The target is an ABC-three component systems C-terminal domain-containing protein from Enterobacterales.

Target sequence: MNSIQQRGGLGSTNIQNNFLTSSIDIVRSPSIFMNLVEIIASMDNFQDSSLQDDYSAYDIEGKIDFNDVIKYRSRIEDFYLYNNMIEKSYQALNEKMPAAREKSLNRINQYYRDCIGDLQIENKTHLKKIEFKIEKDKAFLQIIKDNSDGIIRCVIDHVKKTCINALNSAAVSIEEIEMHAEYIVFHAFVECKVLEKPL

Starting nanobody, numbered sequentially along the chain: QVQLVESGGGLVQAGGSLRLSCAASGIEFSFSAMGWYRQAPGKERELVAGIFNILDATYYADSVKGRFTISRDNAKNTVYLQMNSLKPEDTAVYYCAANERSPFKPLYWGQGTQVTVSS

The two are predicted to dock like this:
């Protein structure tokens, strides 16, 4: 019997006092995303088939089409079945972490801006040759559209990395983190924080 | 084996209060999310309140917000539902559910307890 079992179990000559136990219960995950993933995983199980009739269709097709999303298209389209679950999870988290929804969406938008900033660097030579700002902005918009699925993946990877780096418990698998990180980003896409909205 | 045992249901007049309890065994209670569902005659079962292992964060359905309070005592492996300002619309069978934080594990259910709110 060892101290890891207070959260996930630990073995070896069975003195379990000073290295893992002293801070674990005091230090909950500082990551809003990791706390959100934990709540979503539980809410997903709570929300088995009971929400099917209450889902409202979100018209995200215009945004998917505008950004030329291909790889993630069907997964974002299927996401509307889970949008209410994500919102309920934010509702629960907001009671303990005020403005968690707003802060999360703003952070995801920052990840998006970082991802497209990398594209600007990669295309710097071509973009510098364009004299007029309107034409430059139009060219960059086309670069975003041409890389839309890669940008979505980049944002998802940022959310996943944040969760993994903030790991404080063995109860959530990497696979669960990966799955729910996608839901968090697809929700942010619906909320116009990832990729460009139609004019 | 997982067992969830509800108690505290009964008949109460509108405006009254009841406290439901659910004692859990056979699960890692402190790492589980706990929920209360209800099912009224002719209606689908709905999640009424949940309490999560993370931060003891709570969820309430809109229909019960401000009137119902979920809480838990990890030392007693027990989750509670305090129901105040009861309305006839709250009449239902109430079920305790346990969720071990995995999409691959099923919810575990109690047997249910009847709550009847009379006018």
């Amino acid at each position: 019997m060892n101290s890891i079992q207070q959260r996930g179990g630990l073995g070896s000559t069975n003195i379990q006092n000073n290295f893992l136990t002293s801070s674990i219960d005091i230090v909950r995950s500082p990551s809003i995303f990791m706390n959100l993933v934990e709540i979503i995983a539980s809410m997903d199980n709570f929300q088995d088939s009971s929400l099917q009739d209450d889902y409202s269709a979100y018209d995200i097709e215009g945004k998917i089409d505008f950004n030329d999303v291909i790889k993630y298209r069907s997964r974002i389209e299927d996401f509307y079945l889970y949008n209410n679950m994500i919102e309920k999870s934010y509702q629960a988290l907001n009671e303990k972490m005020p403005a968690a929804r707003e802060k999360s969406l703003n952070r995801i938008n920052q990840y998006y801006r970082d991802c497209i900033g990398d594209l600007q660097i990669e295309n710097k030579t071509h973009l510098k040759k364009i004299e007029f700002k309107i034409e430059k902005d139009k060219a960059f918009l086309q670069i975003i559209k041409d890389n839309s699925d890669g940008i979505i993946r980049c944002v998802i990877d940022h959310v996943k990395k944040t969760c993994i780096n903030a790991l404080n418990s063995a109860a959530v698998s990497i696979e669960e983190i990966e799955m729910h990180a996608e839901y968090i980003v697809f929700h942010a896409f619906v909320e116009c924080k990832v990729l460009e909205k139609p004019l | 084996q997982v067992q969830l045992v509800e108690s505290g249901g009964g008949l109460v007049q509108a405006g009254g209060s009841l406290r439901l309890s659910c004692a859990a065994s056979g699960i890692e209670f402190s790492f589980s999310a706990m929920g209360w569902y209800r099912q009224a005659p002719g209606k689908e079962r709905e999640l009424v309140a949940g309490i999560f292992n993370i931060l003891d964060a709570t969820y309430y359905a809109d229909s019960v917000k401000g009137r119902f309070t979920i809480s838990r005592d990890n030392a007693k492996n027990t989750v509670y539902l305090q129901m105040n300002s009861l309305k006839p619309e709250d009449t239902a069978v109430y079920y305790c559910a346990a969720n071990e934080r995995s999409p691959f594990k099923p919810l575990y259910w109690g047997q249910g307890t009847q709550v009847t709110v009379s006018s």

Every structure and outcome described here is a computed prediction, and none rests on a binding measurement.

## Mutant 1: A57V

The predicted affinity conferred by A57V trails far behind that of the starting design. In CDR2 of the binder, the methyl group of Ala57 rests against target Ala92, which lies in a helix. Valine keeps the nonpolar character but branches next to the backbone, and the mutant cannot be placed reliably on the target. Two facing alanines allow a very close approach, so the extra bulk may hold the loop away from the helix. Ala57 is retained.

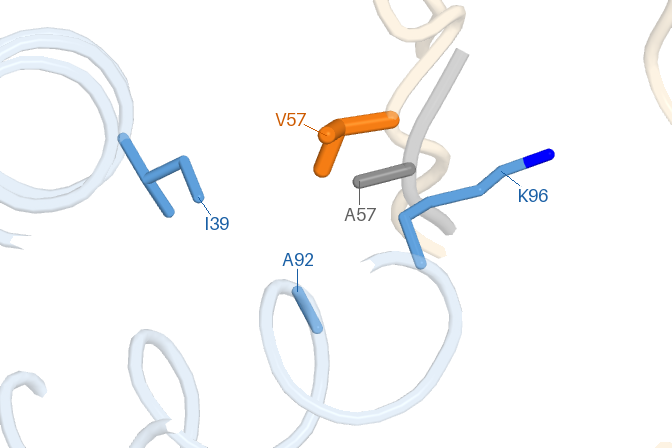
A57V near target Ile39, Ala92 and Lys96, with the old side chain in gray, the new one in orange and target residues in blue. These views use one predicted model apiece and draw its polar contacts as dashes; the discussion ignores those that don't recur across predictions.

## Mutant 2: N99L

After N99L, the binder is predicted to bind much more loosely than the best design so far. Asn99, in CDR3, hydrogen bonds to target Asn45 and to the backbone of target Ser42, and it also lies against Phe46. Leucine is similar in size and could suit an aromatic neighbor, but it has no amide with which to make those bonds. No dependable binding arrangement emerges for the mutant, which suggests that this position needs polar groups as well as shape. The edit is dropped.

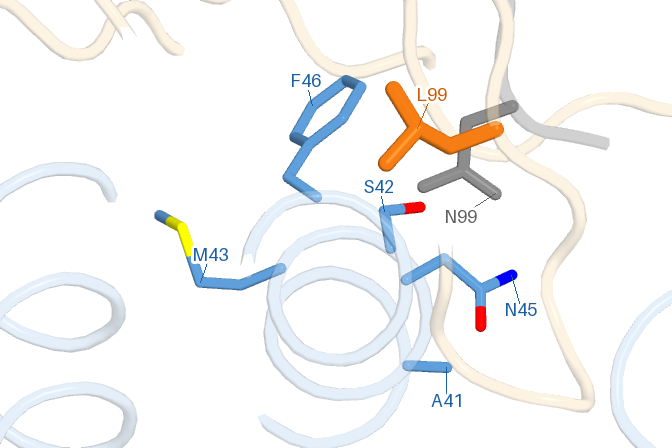
N99L overlaid on the earlier design's pose, with target Ala41, Ser42, Met43, Asn45 and Phe46.

## Mutant 3: A57D

The modelled effect of A57D on target engagement is a large reduction relative to the best design so far. The edit replaces the binder methyl group that touches target Ala92 with a carboxylate, and the position of the mutant on the target is uncertain. A charge is costly to bury against a nonpolar surface. Since uncharged valine also fares badly, however, the simplest inference is that the site has little room for anything larger than alanine. Ala57 stays.

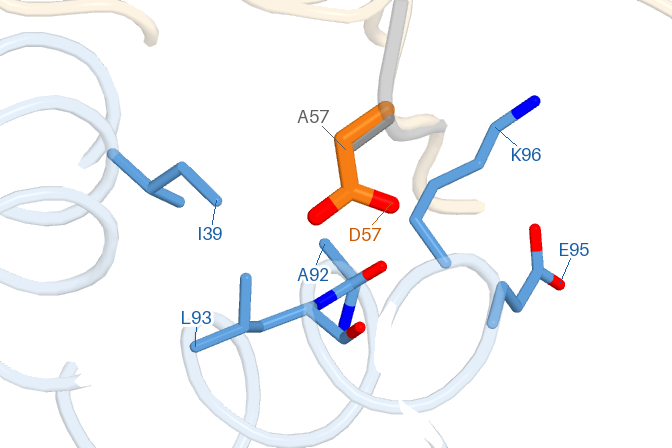
A57D superimposed on the earlier pose, near target Ile39, Ala92, Leu93, Glu95 and Lys96.

## Mutant 4: S102T

Once S102T is in the sequence, affinity is expected to be far lower than that of the best design so far. Binder Ser102, in CDR3, has no persistent contact with the target, and the threonine mutant yields no trustworthy pose, so the contacts do not explain the loss. Threonine keeps the hydroxyl and adds only a methyl group. That branch might disturb the shape of the loop next to binder Arg101, which forms a salt bridge with target Glu38. Serine is kept.

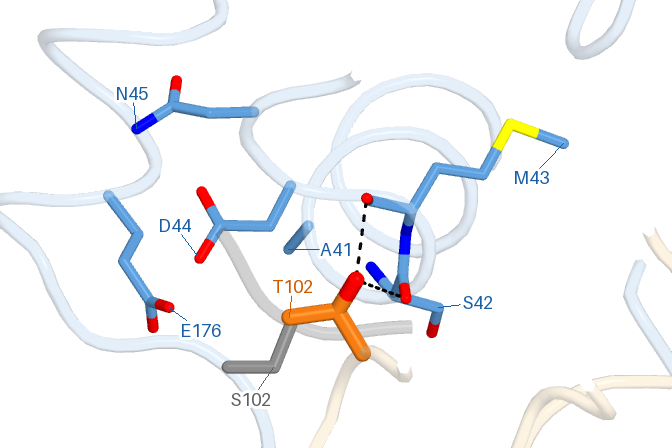
S102T with target Ala41, Ser42, Met43, Asp44, Asn45 and Glu176.

## Mutant 5: G35Y

The computed affinity conferred by G35Y falls far short of that of the best design so far. Binder Gly35, at the end of CDR1, only grazes target Phe46, while binder Ala33, Tyr37 and Leu47 make fuller contact with the same ring. Tyrosine could in principle add aromatic packing, but the mutant has no well-defined placement. The lack of a side chain at position 35 probably leaves a hollow for Phe46, which a tyrosine ring would fill. The edit is not carried forward.

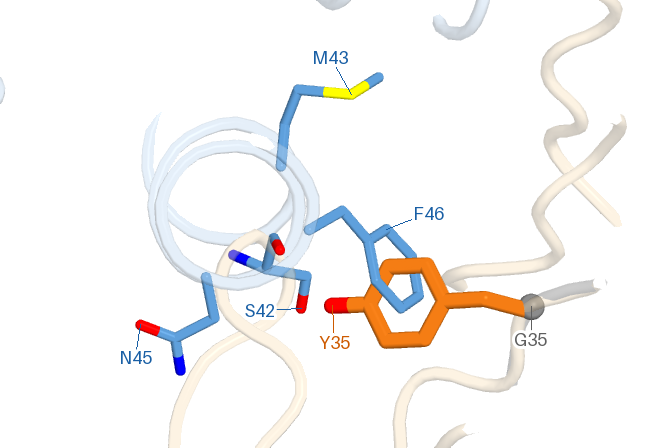
G35Y laid over the earlier pose, with target Ser42, Met43, Asn45 and Phe46.

## Mutant 6: F52L

After F52L, binding is expected to be much weaker than in the best design so far. The ring of binder Phe52, in CDR2, spans a largely nonpolar patch formed by target Ile39, Ser42, Met43, Phe46 and Ala92. Leucine is also hydrophobic, but it is smaller and lacks a flat face, and the model gives no firm account of how this mutant sits. Covering such a broad patch seems to take more than hydrophobicity alone. Phe52 remains.

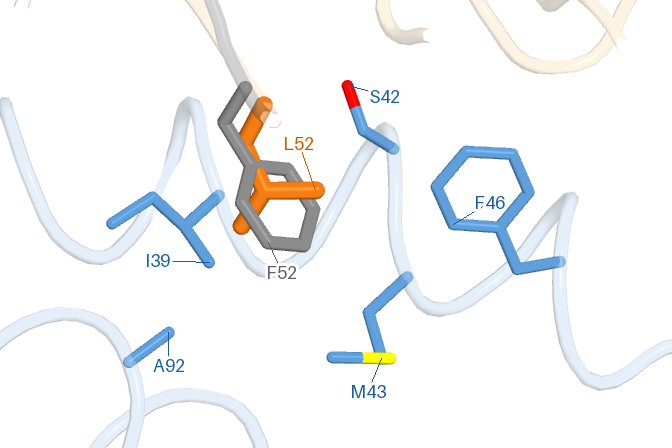
F52L overlaid on the earlier pose, with target Ile39, Ser42, Met43, Phe46 and Ala92.

## Mutant 7: F31G

With F31G, predicted target engagement is greatly reduced relative to the best design so far. Binder Phe31, in CDR1, makes no lasting contact with the target, yet the glycine mutant has no reliable bound position. The cause is not evident from the contacts. The ring may support the binder's own loops, and glycine would both remove that support and make the backbone more flexible. The edit is set aside.

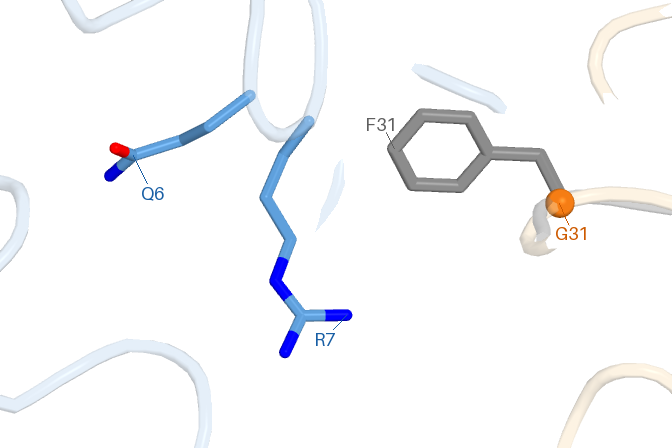
F31G superimposed on the earlier pose, with target Gln6 and Arg7.

## Mutant 8: Y59F

Once Y59F is made, affinity is predicted to be much lower than that of the best design so far. Tyr59, in CDR2 of the binder, lies against target Met43, Lys88 and Gln91. Phenylalanine preserves the ring and removes only the hydroxyl, but the mutant's placement is unresolved. The hydroxyl may suit the polar surroundings of Lys88 and Gln91, although no hydrogen bond is assigned to it and the contacts leave the size of the loss unexplained. Tyr59 is retained.

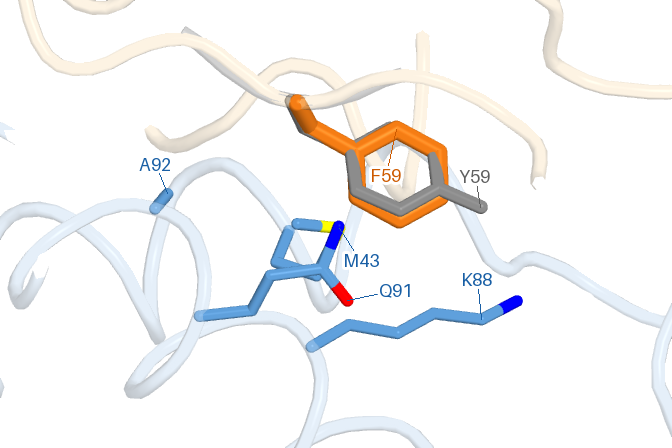
Y59F laid over the earlier pose, with target Met43, Lys88, Gln91 and Ala92.

## Mutant 9: F31K

The expected affinity conferred by F31K trails that of the best design so far. The predicted loss is clear, though smaller than with glycine. The original binder Phe31 has no stable partner on the target, and the lysine mutant gives no credible pose, so again the contacts offer no explanation. Both results would fit a structural role for the ring, which neither glycine nor a flexible, charged chain can fill. The starting design remains the best so far.

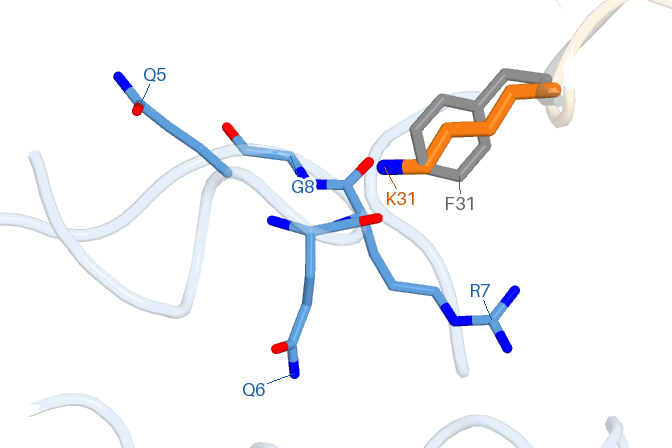
F31K overlaid on the earlier pose, with target Gln5, Gln6, Arg7 and Gly8.

## Mutant 10: A33L

After A33L, the binder is predicted to bind more tightly than the best design so far. In CDR1 of the binder, Ala33 touches only target Phe46, whereas Leu33 keeps that contact and extends to Ser42 and Met43 on the same helix. The longer nonpolar side chain appears to fill space that alanine leaves open.

The binder also shifts on the target. Binder Ala97 now meets Phe46, and binder Pro103 comes against target Ala170 and Ser173, while binder Phe52 loses its contact with Phe46. The predicted gain may therefore reflect this reseating as well as the leucine's own contacts. A33L is carried forward, and this mutant becomes the best design so far.

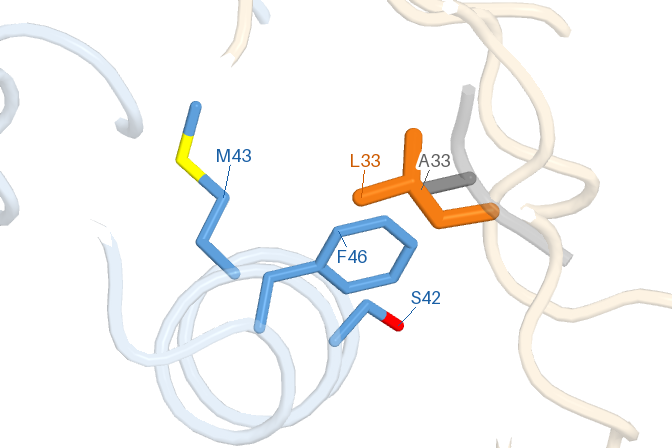
A33L with target Ser42, Met43 and Phe46.

## Mutant 11: S102N

The predicted effect of S102N on target engagement is a steep decline from the best design so far, which now contains Leu33. In that design, binder Ser102 brushes target Ala170 and Ala171. Asparagine is still polar but is larger, and neither alanine offers a side-chain partner for its amide. The mutant cannot be positioned with confidence. Together with the threonine result, this suggests that the loop tolerates little extra volume here. Ser102 stays.

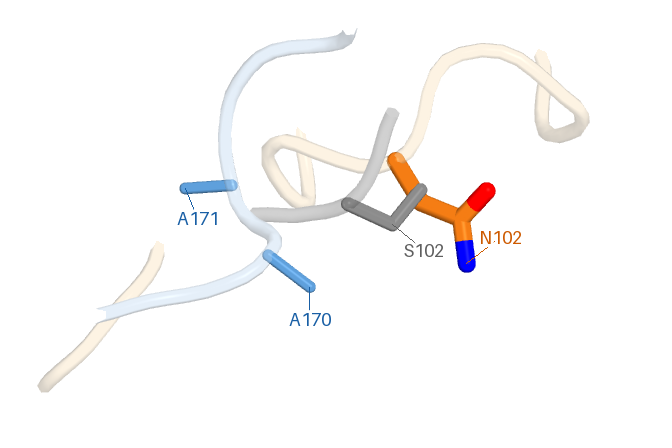
S102N superimposed on the earlier pose, with target Ala170 and Ala171.

## Mutant 12: S102L

Once S102L is in the sequence, computed affinity is far below that of the best design so far. Leucine might seem a better match than serine for target Ala170 and Ala171, which binder Ser102 touches only lightly, but no convincing complex results. Threonine, asparagine and leucine differ in polarity, and all are larger than serine. A limit on size, or a loop shape that depends on serine, would fit them all, although the slight contacts establish neither. The edit is dropped.

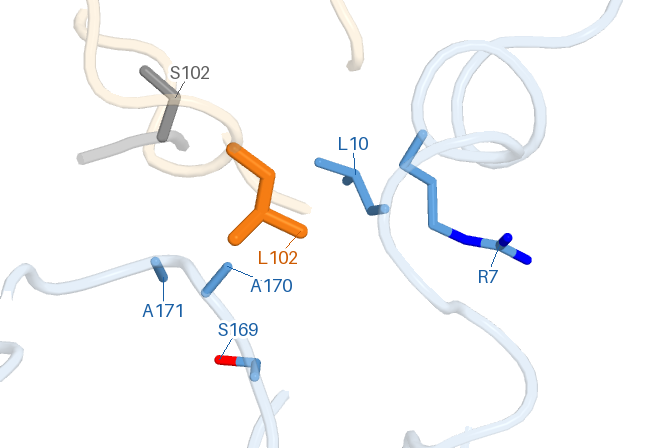
S102L laid over the earlier pose, with target Arg7, Leu10, Ser169, Ala170 and Ala171.

## Mutant 13: K105R

The predicted affinity conferred by K105R exceeds that of the best design so far. Binder Lys105, in CDR3, runs along target Ala41 and Asn45, hydrogen bonds to the backbone of Ala171 and forms a salt bridge with Glu176. Arg105 preserves all of these interactions and adds a hydrogen bond from its own backbone to Asn45. Elsewhere, binder Ser32 gains a hydrogen bond to target Ser42.

Arginine keeps the positive charge and spreads it over a flat group with more hydrogen-bond donors, which suits a carboxylate and a backbone carbonyl lying close together. Because the new bonds do not involve that group, the benefit may come partly from the binder settling more snugly against the helix. K105R joins A33L in the best design so far.

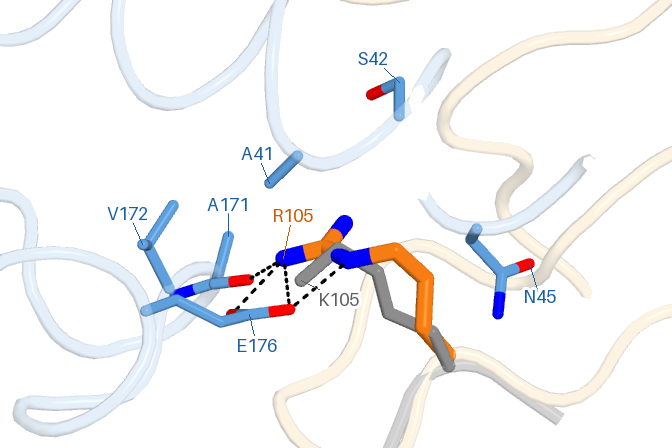
K105R with target Ala41, Ser42, Asn45, Ala171, Val172 and Glu176.

## Mutant 14: A98N

After A98N, the binder is expected to bind far more loosely than the best design so far. Binder Ala98, at the base of CDR3, makes only glancing contact with target Phe46, and the asparagine mutant has no dependable pose. So slight a contact does not by itself account for the loss. A larger, polar side chain may disturb the neighboring binder residues Ala97 and Asn99, both of which meet Phe46. Ala98 is kept.

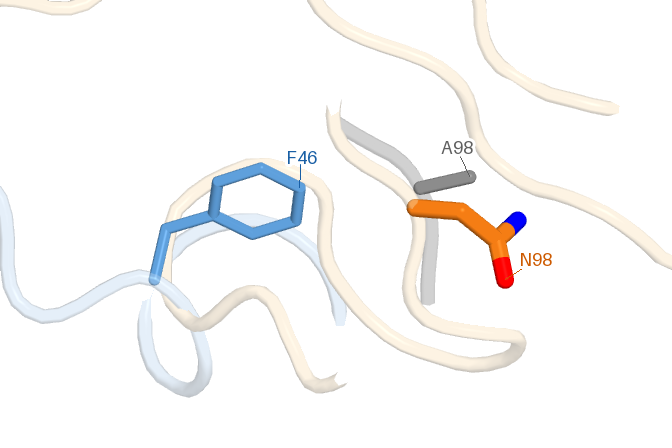
A98N overlaid on the earlier pose, with target Phe46.

## Mutant 15: L55P

With L55P, modelled target engagement is sharply reduced relative to the best design so far. Leu55, in CDR2 of the binder, lies against target Asn35, Lys96 and Met97, where the methionine and the hydrocarbon part of the lysine suit its nonpolar side chain. Proline has less reach, restricts the backbone and lacks an amide hydrogen, and the mutant's bound position is uncertain. Either lost packing or a distorted loop could be responsible. Leu55 is retained.

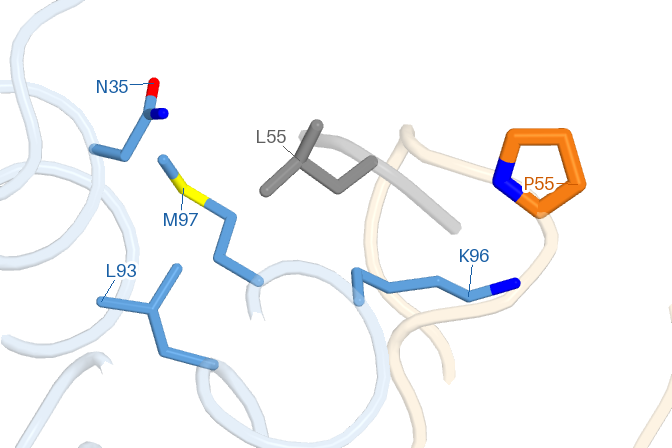
L55P superimposed on the earlier pose, with target Asn35, Leu93, Lys96 and Met97.

## The resulting design

The best design overall carries A33L and K105R. It is predicted to bind much better than the starting nanobody, although confidence in its modelled interface is only moderate.

Final sequence: QVQLVESGGGLVQAGGSLRLSCAASGIEFSFSLMGWYRQAPGKERELVAGIFNILDATYYADSVKGRFTISRDNAKNTVYLQMNSLKPEDTAVYYCAANERSPFRPLYWGQGTQVTVSS

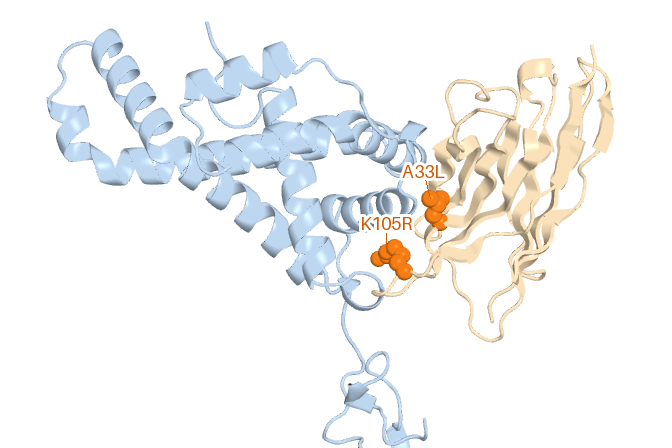
The whole final complex, with the target in pale blue, the binder in pale orange and the side chains that differ from the start as orange spheres.

## What the target wants from a binder

The predictions favor close nonpolar coverage of the target helix bearing Ile39, Ser42, Met43 and Phe46. Binder Leu33, Tyr37, Ala97 and Leu107 surround Phe46, while Phe52 and Ile54 cover the stretch around Ile39. Leucine is preferred to alanine at binder position 33, phenylalanine to leucine at 52, and tyrosine to phenylalanine at 59, beside target Met43 and Lys88. Binder Leu55 extends the coverage to target Lys96 and Met97.

Around this patch, the models favor well-matched polar groups. These are an amide at binder position 99 for target Asn45 and the Ser42 backbone, and arginine at 105 for Glu176 and the Ala171 backbone. The final model also pairs binder Arg101 with target Glu38, Asp62 with Lys88, Ser32 with Ser42, Thr58 with Glu95 and Glu44 with Ser49, although no mutant tests these directly.

The predictions argue against enlarging binder Gly35, Ala57, Ala98 or Ser102, placing proline at 55, or giving up the ring of Phe31. Several of these residues have little or no contact with the target, so a sparse contact does not mean that a position is free to change. The favored edits extend an existing contact while keeping its chemical character.